# Single-residue variants of a nanobody designed against thioredoxin

The target is thioredoxin from Bacillales.

Target sequence: MEAVTTLTALQDRIADSDQLLVYVSHPTCSVCHSLKPQVEEMLTEFPDIEAVAIDSDQVPEIAGAYSIFTVPVVLFFLDGRETLRRARFVPIGELTHQLERLQEMRG

Starting nanobody, numbered sequentially along the chain: EVQLVESGGGLVQPGGSLTLSCAASGFTISTSHMAWYRQAPGKKRELVAFITTNGNGAYMDSVKGRFTISRDNAKNSVYLQMNSLRAEDTAVYYCAASNVVDHSESWGQGTLVTVSS

A model of the two together, with the target as the first chain:
């Protein structure tokens, strides 16, 4: 999962990607460290979804721009629009099902 | 008991300054993102300023250059310095904490800031 280190870079990726998953984490968040590889494995089942990771400590501006106060957060953007947001407790099975439904709506 | 207690609110003239304080008890803020939110009558609560565990701050556009968030982990406290106050800054200001290790979230009861001549 590619790391994004500025708000501008994140916004460019959202605008440039048809489907983008954004993973927001923090270095000392142990749940974030255990969830990230599960998200990465899940994404192998969605080859058309691009994914980026962002550190909430490196990029504090994300708090205001996307209303992010906690970690972990998973955002999903479809054609530049936020269509899914999961925070704090993200069961992978639920996330997978939600992404499947959103992909069906595209197609 | 986990608590965040805001203080320093009051009545101030346009162009004036005010310092809000937030004292935490029952937990240490060192592993928390800290924030100030505000809510004016009839409006949604909005993020005003955010400070990371390492002291990196971010602000809503309308307060940039006028407000400064800071933290003092040794005093277990967070501050909001408000300068060049305007009538639209009138609101109840809330301190909030989001712990990045245990994922707990805490909110204060709020302190009223009124900017009026």
């Amino acid at each position: 999962m590619e790391a994004v280190t500025t708000l501008t870079a994140l916004q460019d990726r959202i605008a440039d990607s048809d489907q983008l998953l954004v993973y927001v984490s923090h270095p000392t968040c142990s749940v974030c460290h255990s969830l990230k590889p599960q998200v990465e494995e899940m994404l192998t089942e969605f080859p058309d979804i691009e994914a980026v990771a962002i550190d909430s400590d490196q990029v504090p501006e994300i708090a205001g721009a996307y209303s992010i106060f906690t970690v972990p957060v998973v955002l999903f953007f479809l054609d530049g629009r936020e269509t899914l947001r999961r925070a704090r407790f993200v069961p992978i099975g639920e996330l997978t099902h939600q992404l499947e439904r959103l992909q069906e709506m595209r197609g | 008991e986990v608590q965040l207690v805001e203080s320093g609110g009051g009545l101030v003239q346009p162009g004036g300054s005010l310092t809000l304080s937030c004292a935490a008890s029952g937990f240490t803020i060192s592993t928390s993102h800290m924030a100030w939110y505000r809510q004016a009558p009839g409006k949604k609560r909005e993020l005003v300023a955010f400070i990371t565990t390492n002291g990196n701050g971010a602000y809503m556009d309308s307060v940039k250059g006028r407000f400064t968030i800071s933290r003092d982990n040794a005093k277990n406290s967070v501050y909001l310095q408000m300068n060049s106050l305007r009538a639209e800054d009138t609101a109840v200001y809330y301190c909030a904490a989001s712990n990045v290790v245990d994922h707990s979230e805490s909110w204060g009861q709020g302190t009223l800031v009124t900017v009026s001549s």

All structures and binding effects are predictions from modelled interfaces, not measurements.

## 1. Variant N54S

Introducing N54S into CDR2 greatly raises the binder's predicted affinity. Asparagine lies against target D57 and hydrogen-bonds to it, whereas serine bonds through both side chain and backbone. Binder T53 also gains bonds to D57, and binder N56 meets target P60. The shorter side chain probably lets the loop settle around the aspartate. This variant becomes the reference.

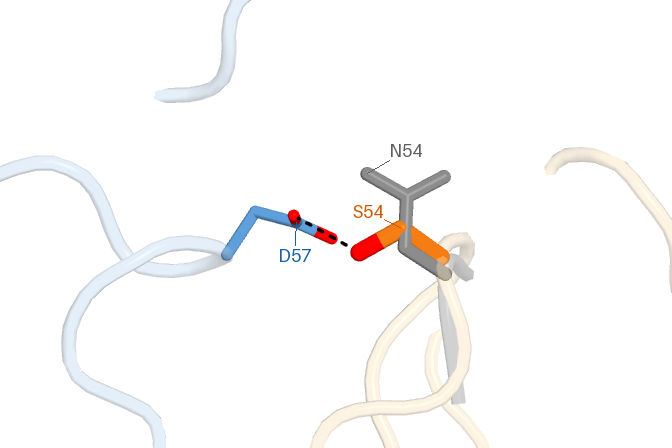
N54S beside target D57, with the old side chain gray, the new one orange and the target blue. In every panel, a dashed line is a polar contact in that particular model; the description keeps to bonds found in a majority of the models.

## 2. Variant H33Y

Incorporating H33Y is expected to reduce affinity sharply. The CDR1 histidine hydrogen-bonds to target S56 in the reference. Tyrosine may be too long for that site, but the variant cannot be placed reliably on the target, so its contacts are unknown.

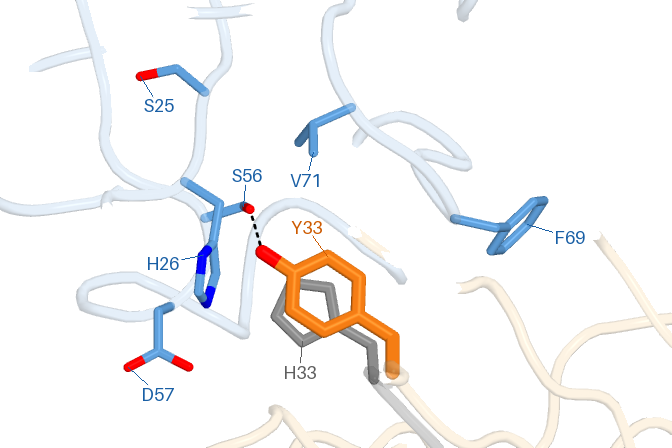
H33Y with target H26, S56, D57 and F69.

## 3. Variant A97F

The A97F variant is dropped, as it is predicted to bind far worse. This CDR3 alanine only grazes target F69, and phenylalanine yields no dependable model of the complex. There may be no room for a ring here.

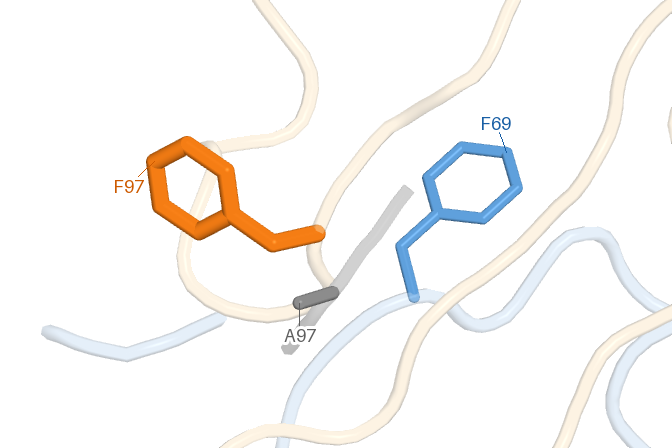
A97F near target F69.

## 4. Variant H103G

Carrying H103G, the nanobody is modelled as a much weaker binder than the reference. The CDR3 histidine rests against target V31 and R88 and hydrogen-bonds to the backbone of V71. The variant's binding geometry is uncertain, but glycine has no side chain to make these contacts and may also loosen the loop.

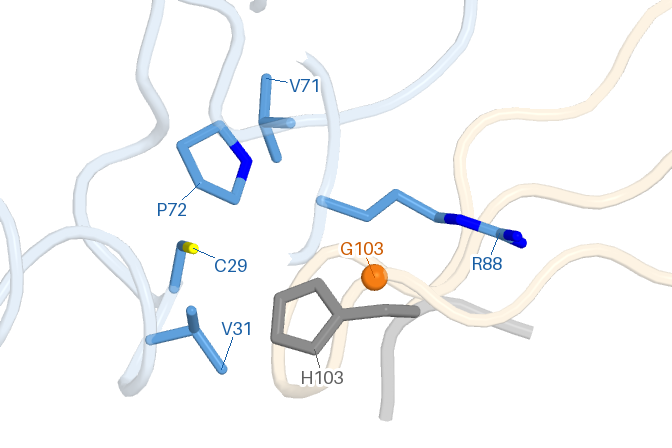
H103G with target V31, V71 and R88.

## 5. Variant N56L

As a result of N56L, computed affinity falls steeply. In CDR2, asparagine bonds to the backbone of target D57 and touches P60. Leucine is similar in size but nonpolar, which may suit the surroundings of D57 poorly, although no trustworthy structure is available to check this.

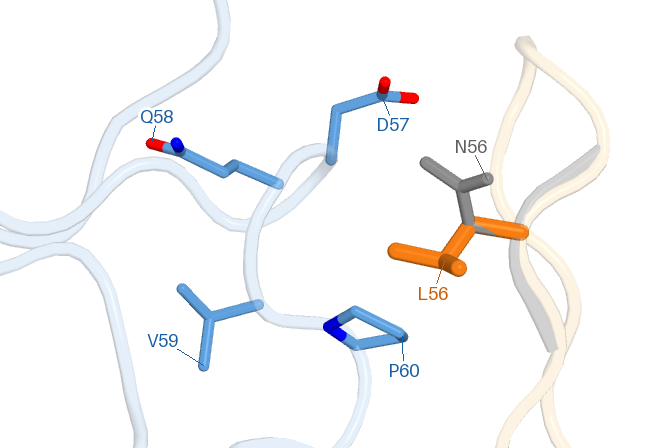
N56L overlaid on the reference pose, with target D57, Q58, V59 and P60.

## 6. Variant G57A

Introducing G57A raises predicted affinity, and the edit joins N54S in the reference. Both glycine and alanine only brush target P60, but the neighbouring binder residue N56 gains a further hydrogen bond to target D57. Alanine restricts the backbone more than glycine does, so the benefit may come from a steadier CDR2.

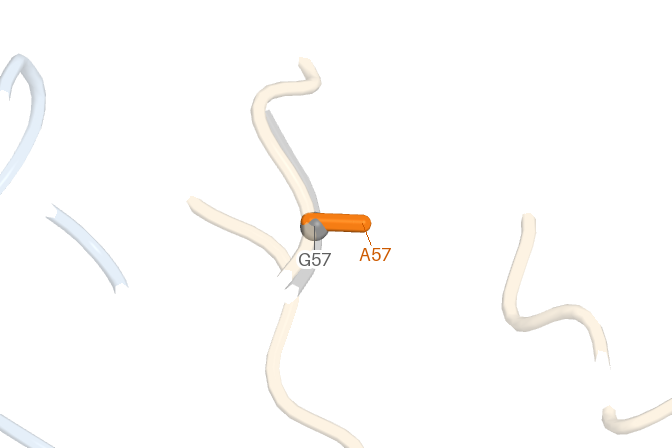
G57A, with no target residue close enough to be drawn.

## 7. Variant S98R

Incorporating S98R is predicted to weaken binding severely. The CDR3 serine sits against target F69 and hydrogen-bonds to its backbone. A long, charged arginine probably cannot fit the same space, though how this variant would sit remains unresolved.

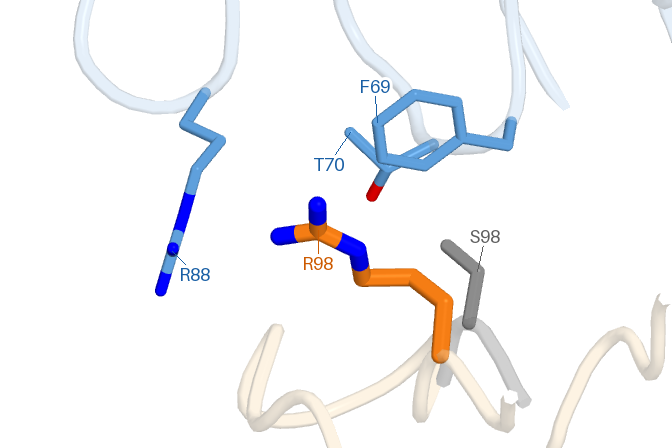
S98R with target F69, T70 and R88.

## 8. Variant H33L

The H33L variant is set aside, with far poorer predicted binding. Histidine bonds to target S56 and leans on D57, while leucine touches target F69 instead. Binder T52, T53 and E105 also lose contacts with target P60, D57 and F69, respectively. Together with H33Y, this suggests that the site needs a compact polar ring.

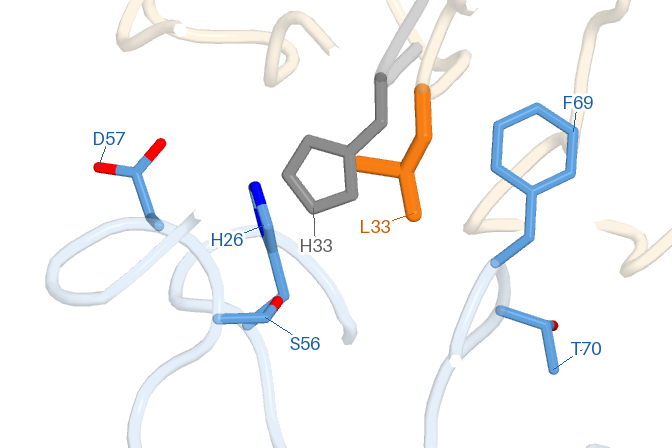
H33L with target H26, S56, D57 and F69.

## 9. Variant S98I

Carrying S98I, the nanobody is expected to bind much more weakly than the reference. Isoleucine lacks the hydroxyl that serine offers the backbone of target F69, and no reliable bound arrangement emerges. As with arginine, added bulk and a lost bond are plausible causes.

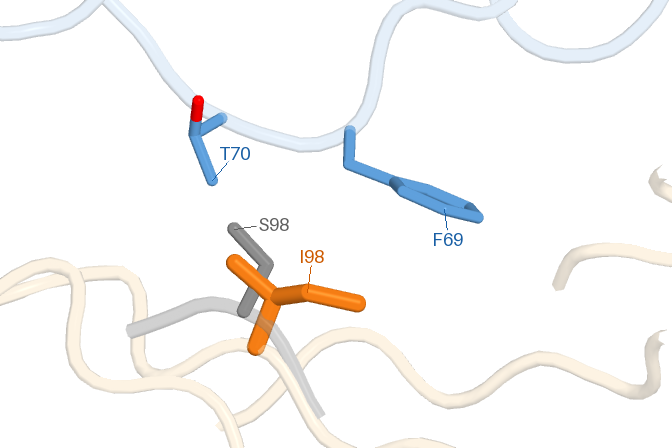
S98I beside target F69 and T70.

## 10. Variant N56R

With N56R, predicted affinity roughly holds, and the reference keeps asparagine. Arginine gives up the hydrogen bonds to target D57, but stays against P60 and reaches Q58, which may compensate. Set beside N56L, tested on an earlier reference, this suggests that polarity matters more here than those particular bonds.

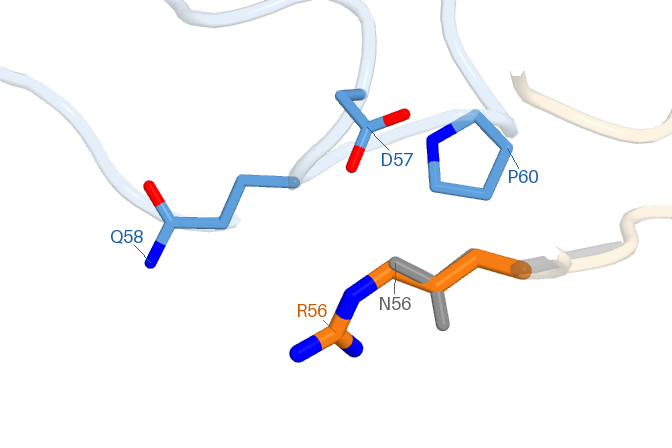
N56R with target D57, Q58 and P60.

## 11. Variant F50Y

Introducing F50Y into CDR2 greatly lowers computed affinity. Both rings contact target P60, A63 and F69, so the contacts alone do not explain the loss. One possibility is that tyrosine buries its hydroxyl in this nonpolar patch without a hydrogen-bond partner.

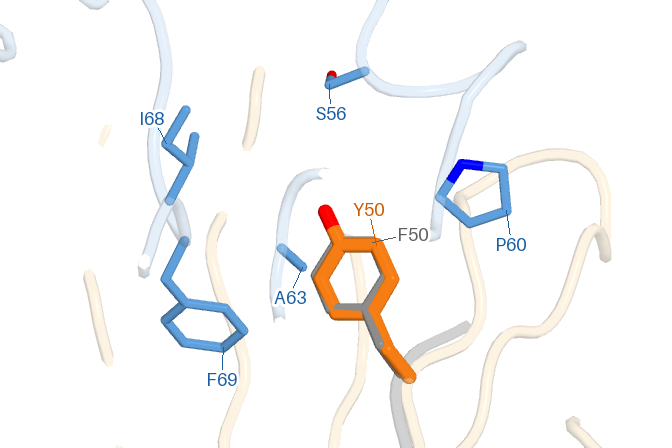
F50Y with target P60, A63, I68 and F69.

## 12. Variant H103G

Incorporating H103G, now in the reference that carries G57A, is again predicted to reduce affinity sharply. Glycine makes a backbone hydrogen bond to target R88, but histidine's packing against V31 and R88 and its bond to V71 disappear. Binder V101 gains a backbone bond to target S30, while binder T53 and V100 lose packing with target H26 and V71, respectively. The new bonds apparently cannot replace the histidine side chain.

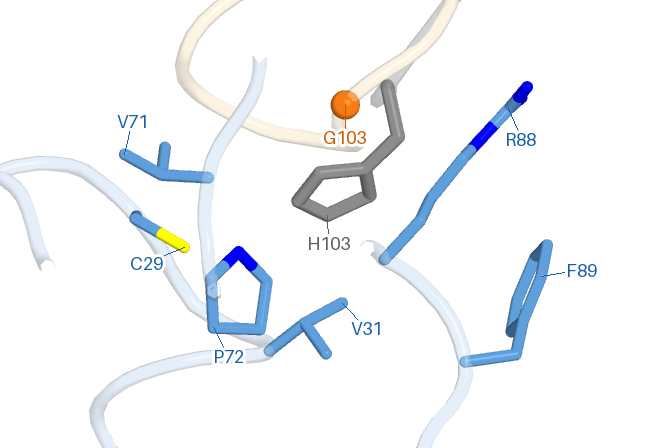
H103G with target V31, V71, R88 and F89.

## 13. Variant F50I

The F50I variant is predicted to bind better and is kept as the reference. Isoleucine meets target P60, A63 and F69 just as phenylalanine does, so no new partner accounts for the gain. Considered with F50Y, the result suggests that a smaller, fully nonpolar side chain fits this patch more comfortably.

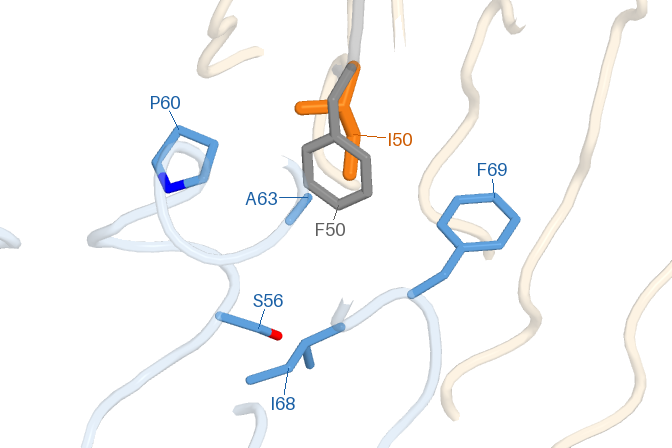
F50I with target P60, A63, I68 and F69.

## 14. Variant A58V

Carrying A58V, the nanobody is computed to bind far more weakly than the reference. Valine retains this CDR2 position's contacts with target P60 and E61, and binder H103 picks up target C29. However, binder I50 parts from target P60, T53 loses packing with target H26, and N56 loses a bond to target D57. The extra bulk probably displaces the loop.

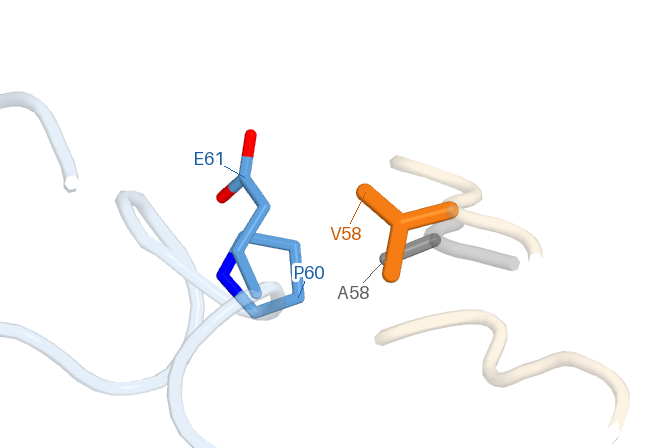
A58V beside target P60 and E61.

## 15. Variant T53V

After T53V, predicted affinity is about unchanged, and the reference retains threonine. Replacing the hydroxyl with a methyl removes this CDR2 residue's side-chain bonds to target H26 and D57, and its packing with H26 goes too. Its backbone bond to D57 survives, and binder H103 gains contact with target C29. The hydroxyl therefore seems dispensable.

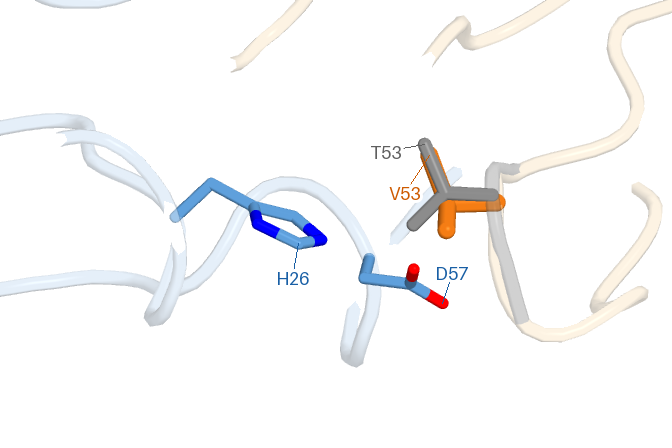
T53V with target H26 and D57.

## 16. Variant S98H

Introducing S98H lowers predicted affinity by a wide margin. Histidine still touches target F69 but loses serine's bond to its backbone. Binder L47 gains contact with F69, whereas binder A35 and I50 lose it, and I50 also leaves target P60. All three replacements for serine are larger, suggesting that this site demands a small hydrogen-bonding residue.

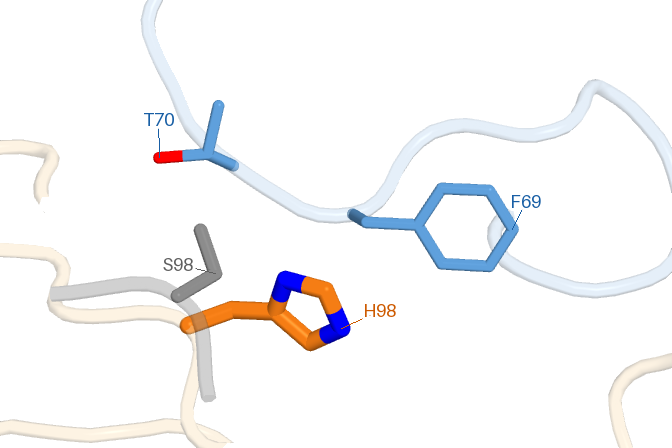
S98H beside target F69 and T70.

## What the target favors

The best design overall is N54S+G57A+F50I, which has a confidently modelled interface and is predicted to bind far better than the start.

Final sequence: EVQLVESGGGLVQPGGSLTLSCAASGFTISTSHMAWYRQAPGKKRELVAIITTSGNAAYMDSVKGRFTISRDNAKNSVYLQMNSLRAEDTAVYYCAASNVVDHSESWGQGTLVTVSS

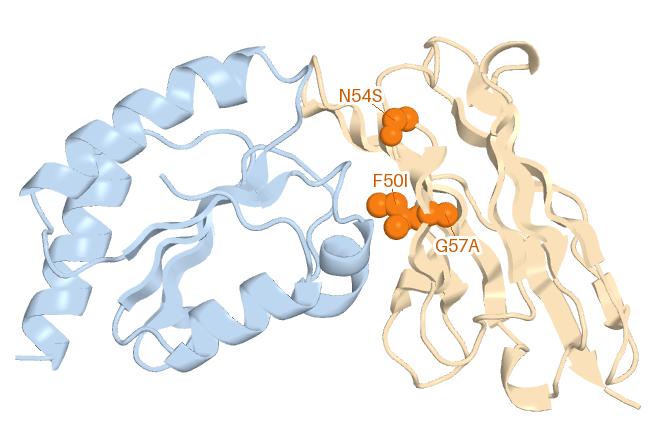
The final complex, with the target pale blue, the binder pale orange and the side chains changed by N54S+G57A+F50I as orange spheres.

Around target D57, the predictions favor compact polar residues. Binder T52, T53, S54 and N56 all hydrogen-bond to this aspartate, while H33 lies against it and bonds to target S56. Serine is strongly preferred to asparagine at binder position 54, and alanine to glycine at 57, perhaps because both help shape the loop. Valine at 53 and arginine at 56 are tolerated without benefit.

At the nonpolar patch of target P60, A63 and F69, fit appears to count for more than bulk. The predictions favor isoleucine at binder position 50, alanine at 58 and 97, and serine at 98, where it can bond to the target backbone. Binder A35, L47, A96 and E105 also line this patch, though none is varied. Histidine is favored at binder position 103, where it engages target V31 and V71.

The predictions argue against enlarging binder positions 58, 97 or 98, placing tyrosine at 50 or leucine at 56, exchanging H33 for tyrosine or leucine, and removing the side chain of H103.